Engineer: What surface of the target does the binder cover?

Analyst: The target is a YokE-like PH domain-containing protein from Alkalicoccobacillus. The 67-residue minibinder pairs a strand with an exposed strand edge and lays a helix over the neighbouring hydrophobic surface. All structures and binding effects here are computed, not measured.

Engineer: The target sequence is: MNTFKEQVAPLGKTYLLVYSKHLETLQSLLDSDENILTIGAQSIKRNRIFAITESRLIIVTFDGKGKEHQIFEQDKIQNIRVKPKMLYYDVSFNYNEEKYNYFPEEGIKLFSPITGSEVHN

The starting binder, our first reference, is: SALEFFRNMPPSEARREAFEAARRLARASGGEVDDDDGEIEINVSSKEERIQLLQLIFVLMFYSPPQ

Folding the sequences together gives this model.
């Protein structure tokens, strides 16, 4: 089991600095024994980070009024639909009877959380 | 991890491969695939399969190779 710092380190120094407030919020949302399996960050607008954990999908967004976060229990995410488009894929799902429709406005860099093996001097 | 497999692909290829992997995952779990107009609904029944599916969706939506 790796520390939070080790789990988000693959974002790299620049993203760790830029998203430091998002990461503080993400850390506060995790249970003490919960691990980040995948972390992503928007590379252009810098307003969201995404984390997949063992049980949840967590999205942390700054929208100009303050921090917002959305937490989705993975076993309650339903009706995942994927529609191919010319340049991207549309993804939607239902959660608590609401539809969430998401597609990239810009690229997001994806990083595997490192369980200690890919970071070198 | 599943993301390591995609690291050496161009983004469009990685997304296509992730889409096909998600379809295979849904079929293997016994979920139904509704392929109307190329749109599919992907259903999986286990915790491990849901995590894998979400990781593949991240590739579909967001993958940018480390350049």
């Amino acid at each position: 089991m790796n520390t939070f710092k080790e789990q988000v380190a693959p974002l790299g120094k620049t993203y760790l600095l830029v998203y430091s407030k998002h990461l503080e919020t993400l850390q506060s949302l995790l249970d003490s024994d919960e691990n980040i399996l995948t972390i992503g960050a928007q590379s252009i607008k810098r307003n969201r980070i995404f984390a997949i954990t063992e049980s949840r999908l967590i999205i942390v967004t700054f929208d100009g009024k303050g921090k917002e976060h959305q937490i989705f229990e993975q076993d309650k995410i339903q009706n995942i639909r994927v529609k191919p488009k010319m340049l991207y894929y549309d993804v939607s799902f239902n959660y608590n009877e609401e539809k969430y429709n998401y597609f990239p406005e810009e690229g997001i860099k994806l990083f595997s959380p490192i369980t200690g093996s890919e970071v070198h001097n | 991890s599943a993301l390591e497999f995609f690291r050496n692909m161009p983004p469009s290829e990685a997304r296509r491969e992730a889409f096909e992997a998600a379809r295979r995952l849904a079929r293997a779990s016994g979920g139904e695939v509704d392929d109307d107009d190329g749109e599919i609904e992907i259903n999986v029944s286990s915790k491990e399969e849901r995590i894998q599916l979400l990781q593949l969706i991240f590739v579909l939506m967001f993958y940018s190779p480390p350049q």

Does the binder mutation set p.Glu41Thr/p.Ile42Met/p.Met61Leu reduce predicted affinity?

Analyst: Yes, it reduces it. Binder position 41 loses its salt bridge to target Arg81 and hydrogen bond to Asn79, while 42 and 61 keep their partners. Those polar losses may be responsible, though nothing isolates them.

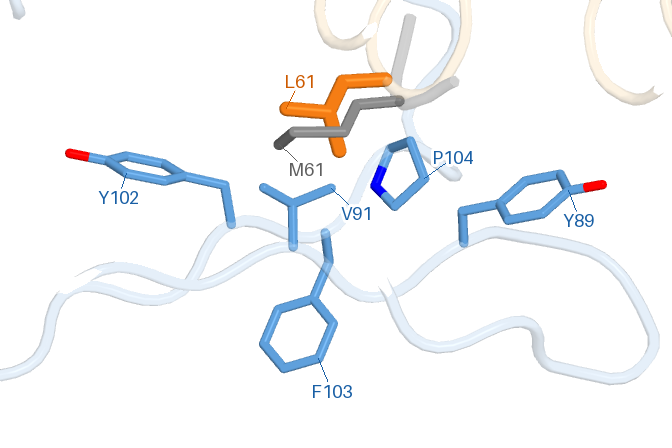
The p.Met61Leu site near target Val91, Tyr102 and Pro104, with the old side chain gray, the new orange and the target blue. Only one of the repeated predictions is pictured each time, with dashes for its possible hydrogen bonds; the discussion ignores those that don't recur across predictions.

Engineer: If the reference acquires p.Phe58Val/p.Met61Leu/p.Phe62Val, where does predicted binding move?

Analyst: Upward, and this becomes the reference. The binder shifts, and its Leu61 adds target Phe50, Phe103 and a backbone hydrogen bond to Gln42. Val58 keeps only target Ile52, while Val62 moves against Gly40 and Ala41. Shedding two bulky rings may let the helix settle better, but the mutations share the credit.

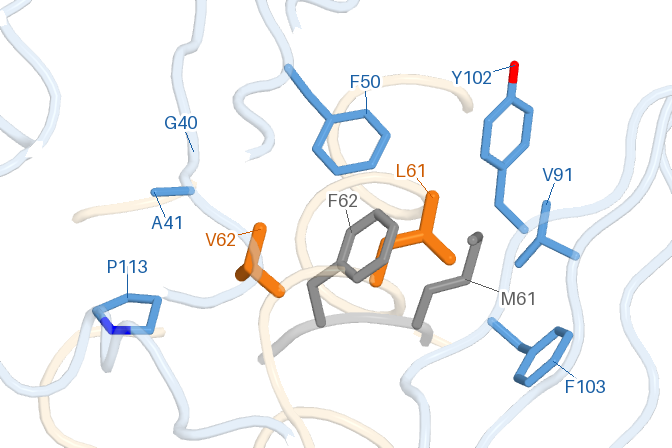
Mutations p.Met61Leu/p.Phe62Val near target Gly40, Ala41, Phe50 and Phe103.

Engineer: Which direction does binding move with p.Leu60Phe?

Analyst: Downward, in the prediction. The ring adds target Val91 to leucine's partners, Val82 and Tyr89, but the binder shifts and its Gln55 leaves target Ile52. The extra bulk probably displaces the helix.

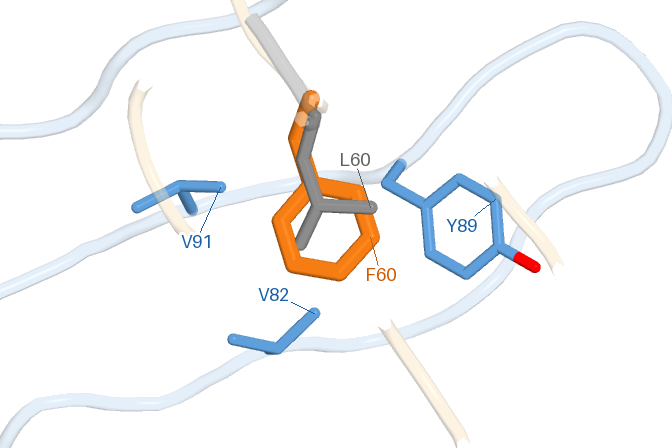
Mutation p.Leu60Phe beside target Val82, Tyr89 and Val91.

Engineer: Is p.Glu39Tyr bad news for predicted binding?

Analyst: No, it's good news, and we carry it forward. Glutamate lies against target Arg81 and Lys83; tyrosine also reaches Val82 and Asp90. As the binder repositions, its Asp37 gains a backbone hydrogen bond to target Lys83. A flat ring plausibly suits the long aliphatic stems of those basic residues.

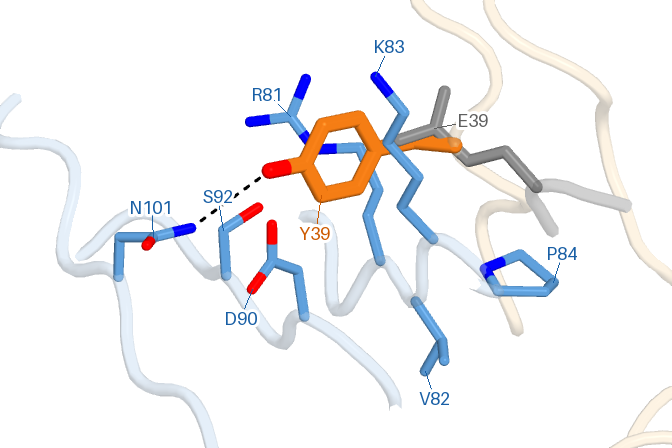
Mutation p.Glu39Tyr beside target Arg81, Val82, Lys83 and Asp90.

Engineer: Does p.Gly31Val reduce predicted affinity?

Analyst: Yes, it lowers it. Neither residue steadily touches the target, so contacts don't explain this. The binder loop may need a backbone shape that glycine adopts more easily.

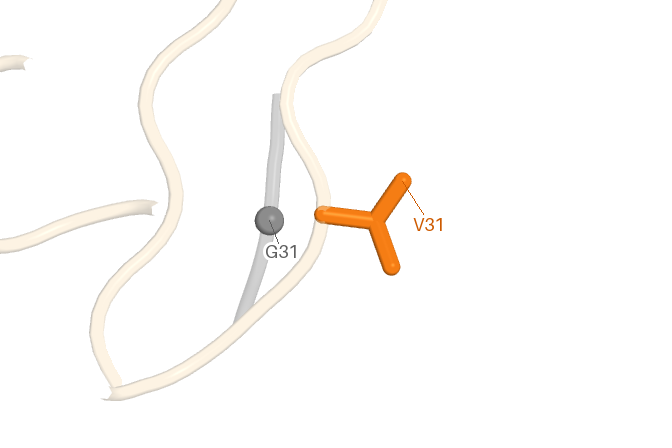
Mutation p.Gly31Val, with no target residue close enough to draw.

Engineer: Suppose the reference acquires p.Leu61Asn. Where is binding expected to go?

Analyst: Sharply downward. Leucine nestles among target Phe50, Val91, Tyr102 and Phe103. Asparagine only grazes that pocket, the hydrogen bond to target Gln42 disappears, and the binder shifts. A polar amide seems a poor match for such oily walls.

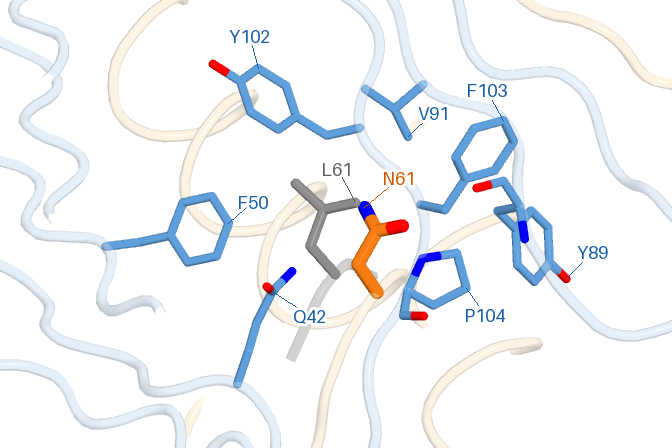
Mutation p.Leu61Asn among target Phe50, Val91, Tyr102 and Phe103.

Engineer: Which way does predicted binding move with p.Ile42Met/p.Val58Leu/p.Tyr63Gly/p.Ser64Pro?

Analyst: Upward, giving a new reference. Binder Leu58 extends beyond target Phe50 and Ile52 to Ile114, and binder Val62 gains target Phe50. Binder Met42 keeps isoleucine's contacts, while Gly63 and Pro64 only brush the surface. Fuller hydrophobic packing is a plausible cause, but no mutation is tested alone.

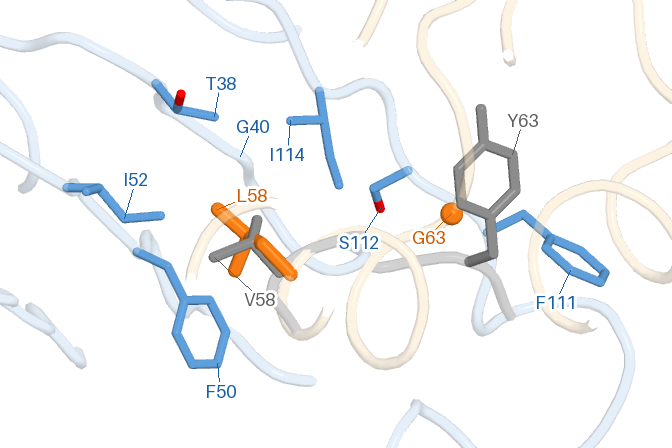
Mutations p.Val58Leu/p.Tyr63Gly near target Phe50, Ile52 and Ile114.

Engineer: Is p.Lys47Glu/p.Glu49Val/p.Gln55Glu bad news?

Analyst: Yes, very bad news for predicted binding. Binder Glu55 keeps the hydrogen bond to target Thr38 but leaves Ile52, and contacts along the binder strand thin out. Binder position 49 has no steady contact, while 47 now puts an acid near target Glu54. Repulsion and a partly buried charge could both contribute.

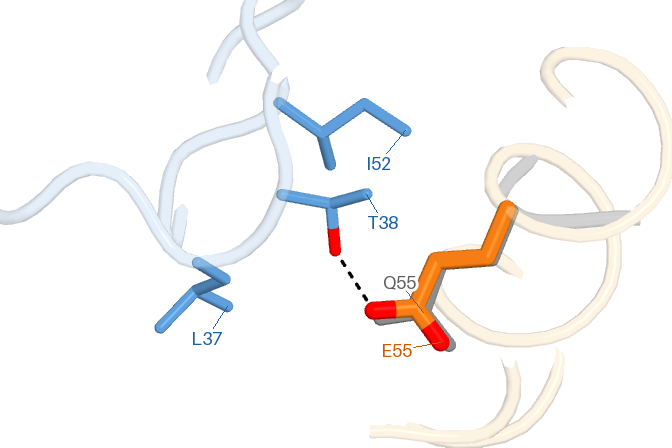
The p.Gln55Glu site beside target Leu37, Thr38 and Ile52.

Engineer: Does the reversal p.Tyr39Glu reduce predicted affinity?

Analyst: Yes, it does. Of tyrosine's target partners, glutamate retains only Lys83, and binder Asp37 loses its hydrogen bond there. A new salt bridge between binder Arg15 and target Glu106 apparently cannot compensate.

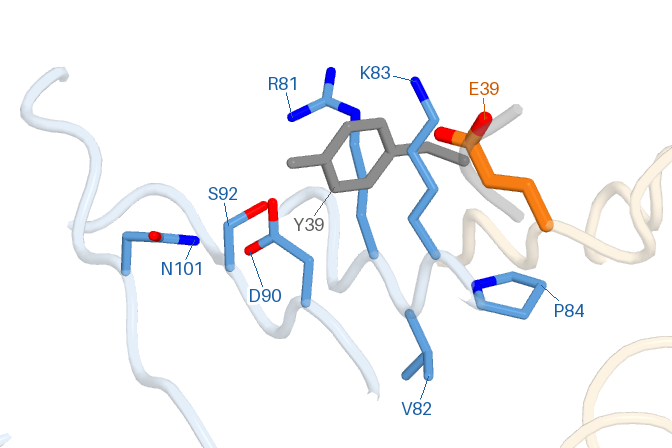
Mutation p.Tyr39Glu beside target Arg81, Val82, Lys83 and Asp90.

Engineer: If the reference takes on p.Leu3Phe/p.Leu54Ala/p.Leu61Thr, where does binding go?

Analyst: Far downward, the prediction says. Binder Phe3 still meets target Thr38, but Ala54 loses target Gln74 and Ile77, and Thr61 loses target Phe50 and Phe103. The binder shifts too. Shortening both leucines probably leaves the interface underfilled, though their shares cannot be separated.

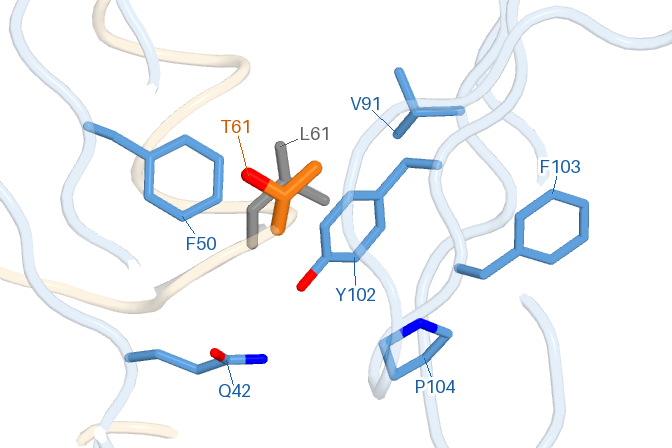
The p.Leu61Thr site among target Phe50, Val91, Tyr102 and Phe103.

Engineer: Which direction does predicted binding take with p.Ala2Ile/p.Arg7Lys/p.Tyr39Glu?

Analyst: Downward. Binder positions 2 and 7 make no steady contact before or after. Glu39 again holds only target Lys83, and binder Asp37 loses its hydrogen bond, so the missing ring may be explanation enough.

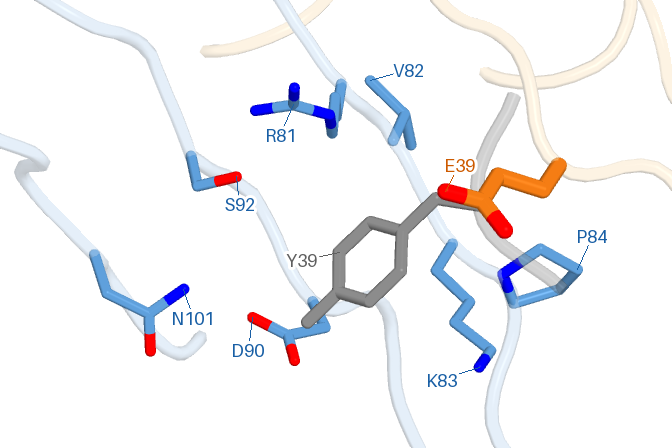
The p.Tyr39Glu site near target Arg81, Lys83 and Asp90.

Engineer: Is p.Leu25Val/p.Tyr39Glu/p.Gln55Glu bad news for predicted binding?

Analyst: Yes, it's bad news. Binder position 25 stays off the interface, and Glu39 loses the same contacts. Binder Glu55 keeps target Thr38 and Ile52 this time. The drop is milder than in the other trial with Glu55, suggesting that this residue alone doesn't account for that steep fall.

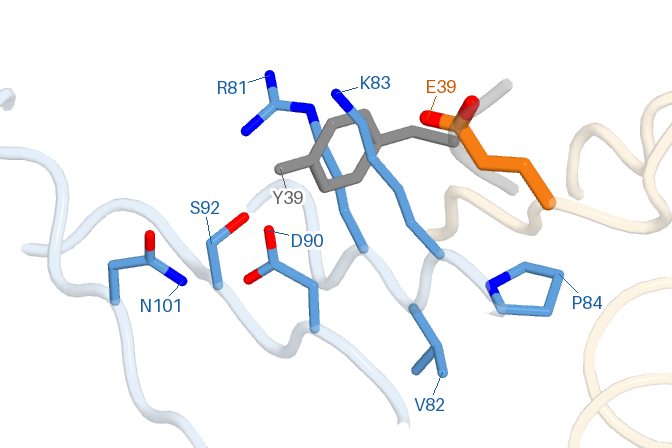
The p.Tyr39Glu site alongside target Arg81, Val82 and Lys83.

Engineer: Does p.Asn8Gly reduce predicted affinity?

Analyst: No, it leaves it about as is, and the reference stands. This binder loop position has no steady target contact with either residue.

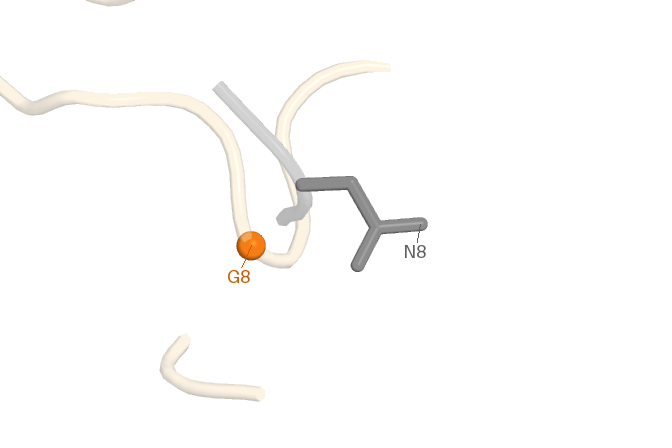
Mutation p.Asn8Gly, with no target residue near enough to show.

Engineer: With p.Leu61Arg in the reference, where would predicted binding move?

Analyst: Steeply downward. Arginine keeps target Val91 and Phe103 but loses Phe50, Tyr102 and the hydrogen bond to Gln42. As with asparagine, the pocket seems inhospitable to a polar group, even on a long side chain.

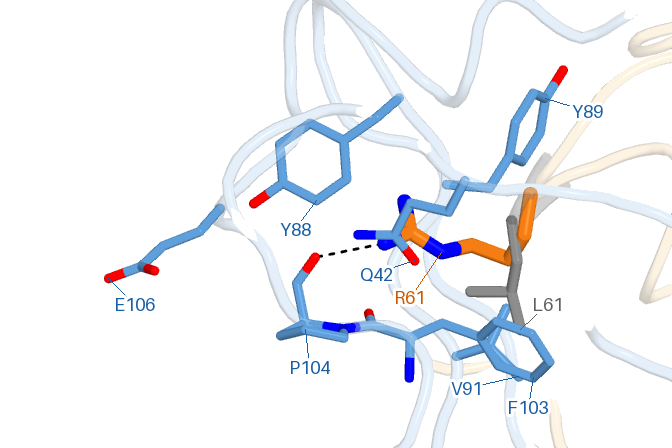
Mutation p.Leu61Arg near target Gln42, Val91 and Phe103.

Engineer: Which direction does binding move with p.Asp34Glu/p.Tyr39Glu/p.Met42Ile?

Analyst: Nowhere much; the prediction stays about flat, so the reference holds. Binder position 34 makes no steady contact, and Ile42 matches methionine's contacts. Here Glu39 keeps target Arg81 as well as Lys83, and binder Asp37 retains its hydrogen bond. The cost of losing tyrosine therefore seems to depend on the surrounding sequence.

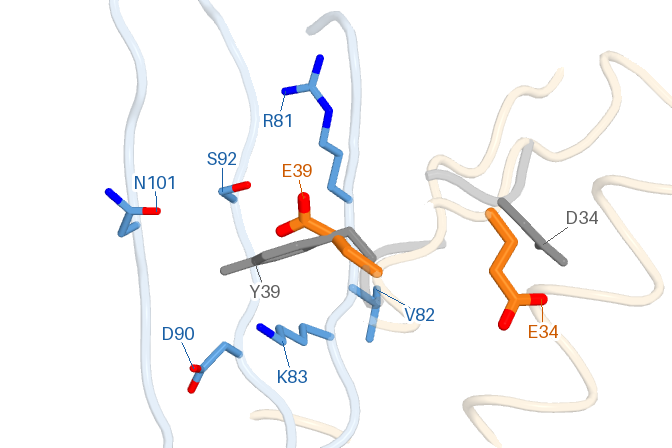
Mutations p.Asp34Glu/p.Tyr39Glu, shown with target Arg81, Lys83 and Asp90.

Engineer: Is p.Leu3Val bad news for predicted binding?

Analyst: No, neither good nor bad, and it isn't kept. Valine preserves the contact with target Thr38 and adds Leu110, without evident benefit.

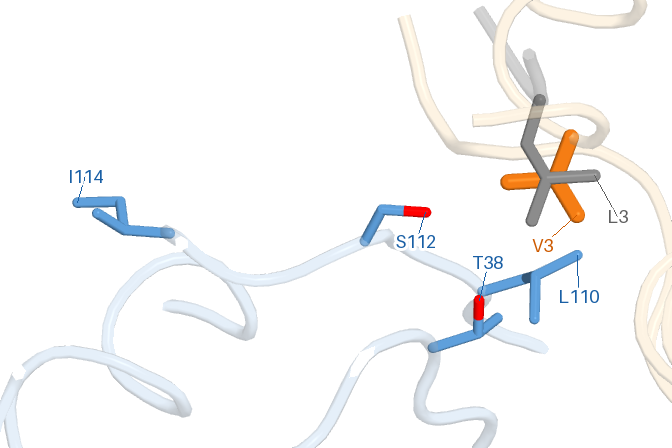
Mutation p.Leu3Val near target Thr38 and Leu110.

Engineer: Which design is best overall?

Analyst: The one carrying p.Glu39Tyr/p.Ile42Met/p.Phe58Leu/p.Met61Leu/p.Phe62Val/p.Tyr63Gly/p.Ser64Pro. It is predicted to bind far better than the start, with a confidently modelled interface.

Its sequence is: SALEFFRNMPPSEARREAFEAARRLARASGGEVDDDDGYIEMNVSSKEERIQLLQLILVLLVGPPPQ

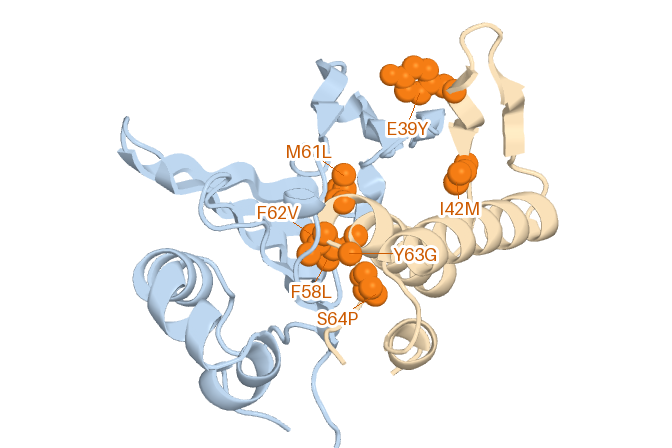
The final complex, with the target pale blue, the binder pale orange and side chains that differ from the start as orange spheres.

Engineer: So what does this target want from a binder?

Analyst: The predictions favor a strand whose positions 40 and 42 form backbone hydrogen bonds with target Val82 and Ile80. Isoleucine and methionine both seem acceptable at 42. Binder Glu41 contacts target Asn79 and Arg81, and tyrosine at 39, covering target Arg81 and Lys83, usually beats glutamate.

On the binder helix, they favor medium-sized aliphatic side chains. The clearest case is Leu61, in the pocket of target Phe50, Val91, Tyr102 and Phe103, followed by leucine over phenylalanine at 60. Binder Leu54, Leu58 and Val62 complete the packing, though their evidence comes from combined mutations.

The predictions argue against polar or charged residues at binder position 61, shrinking 54 and 61 together, combining p.Lys47Glu/p.Glu49Val/p.Gln55Glu, and replacing the loop's Gly31 with valine.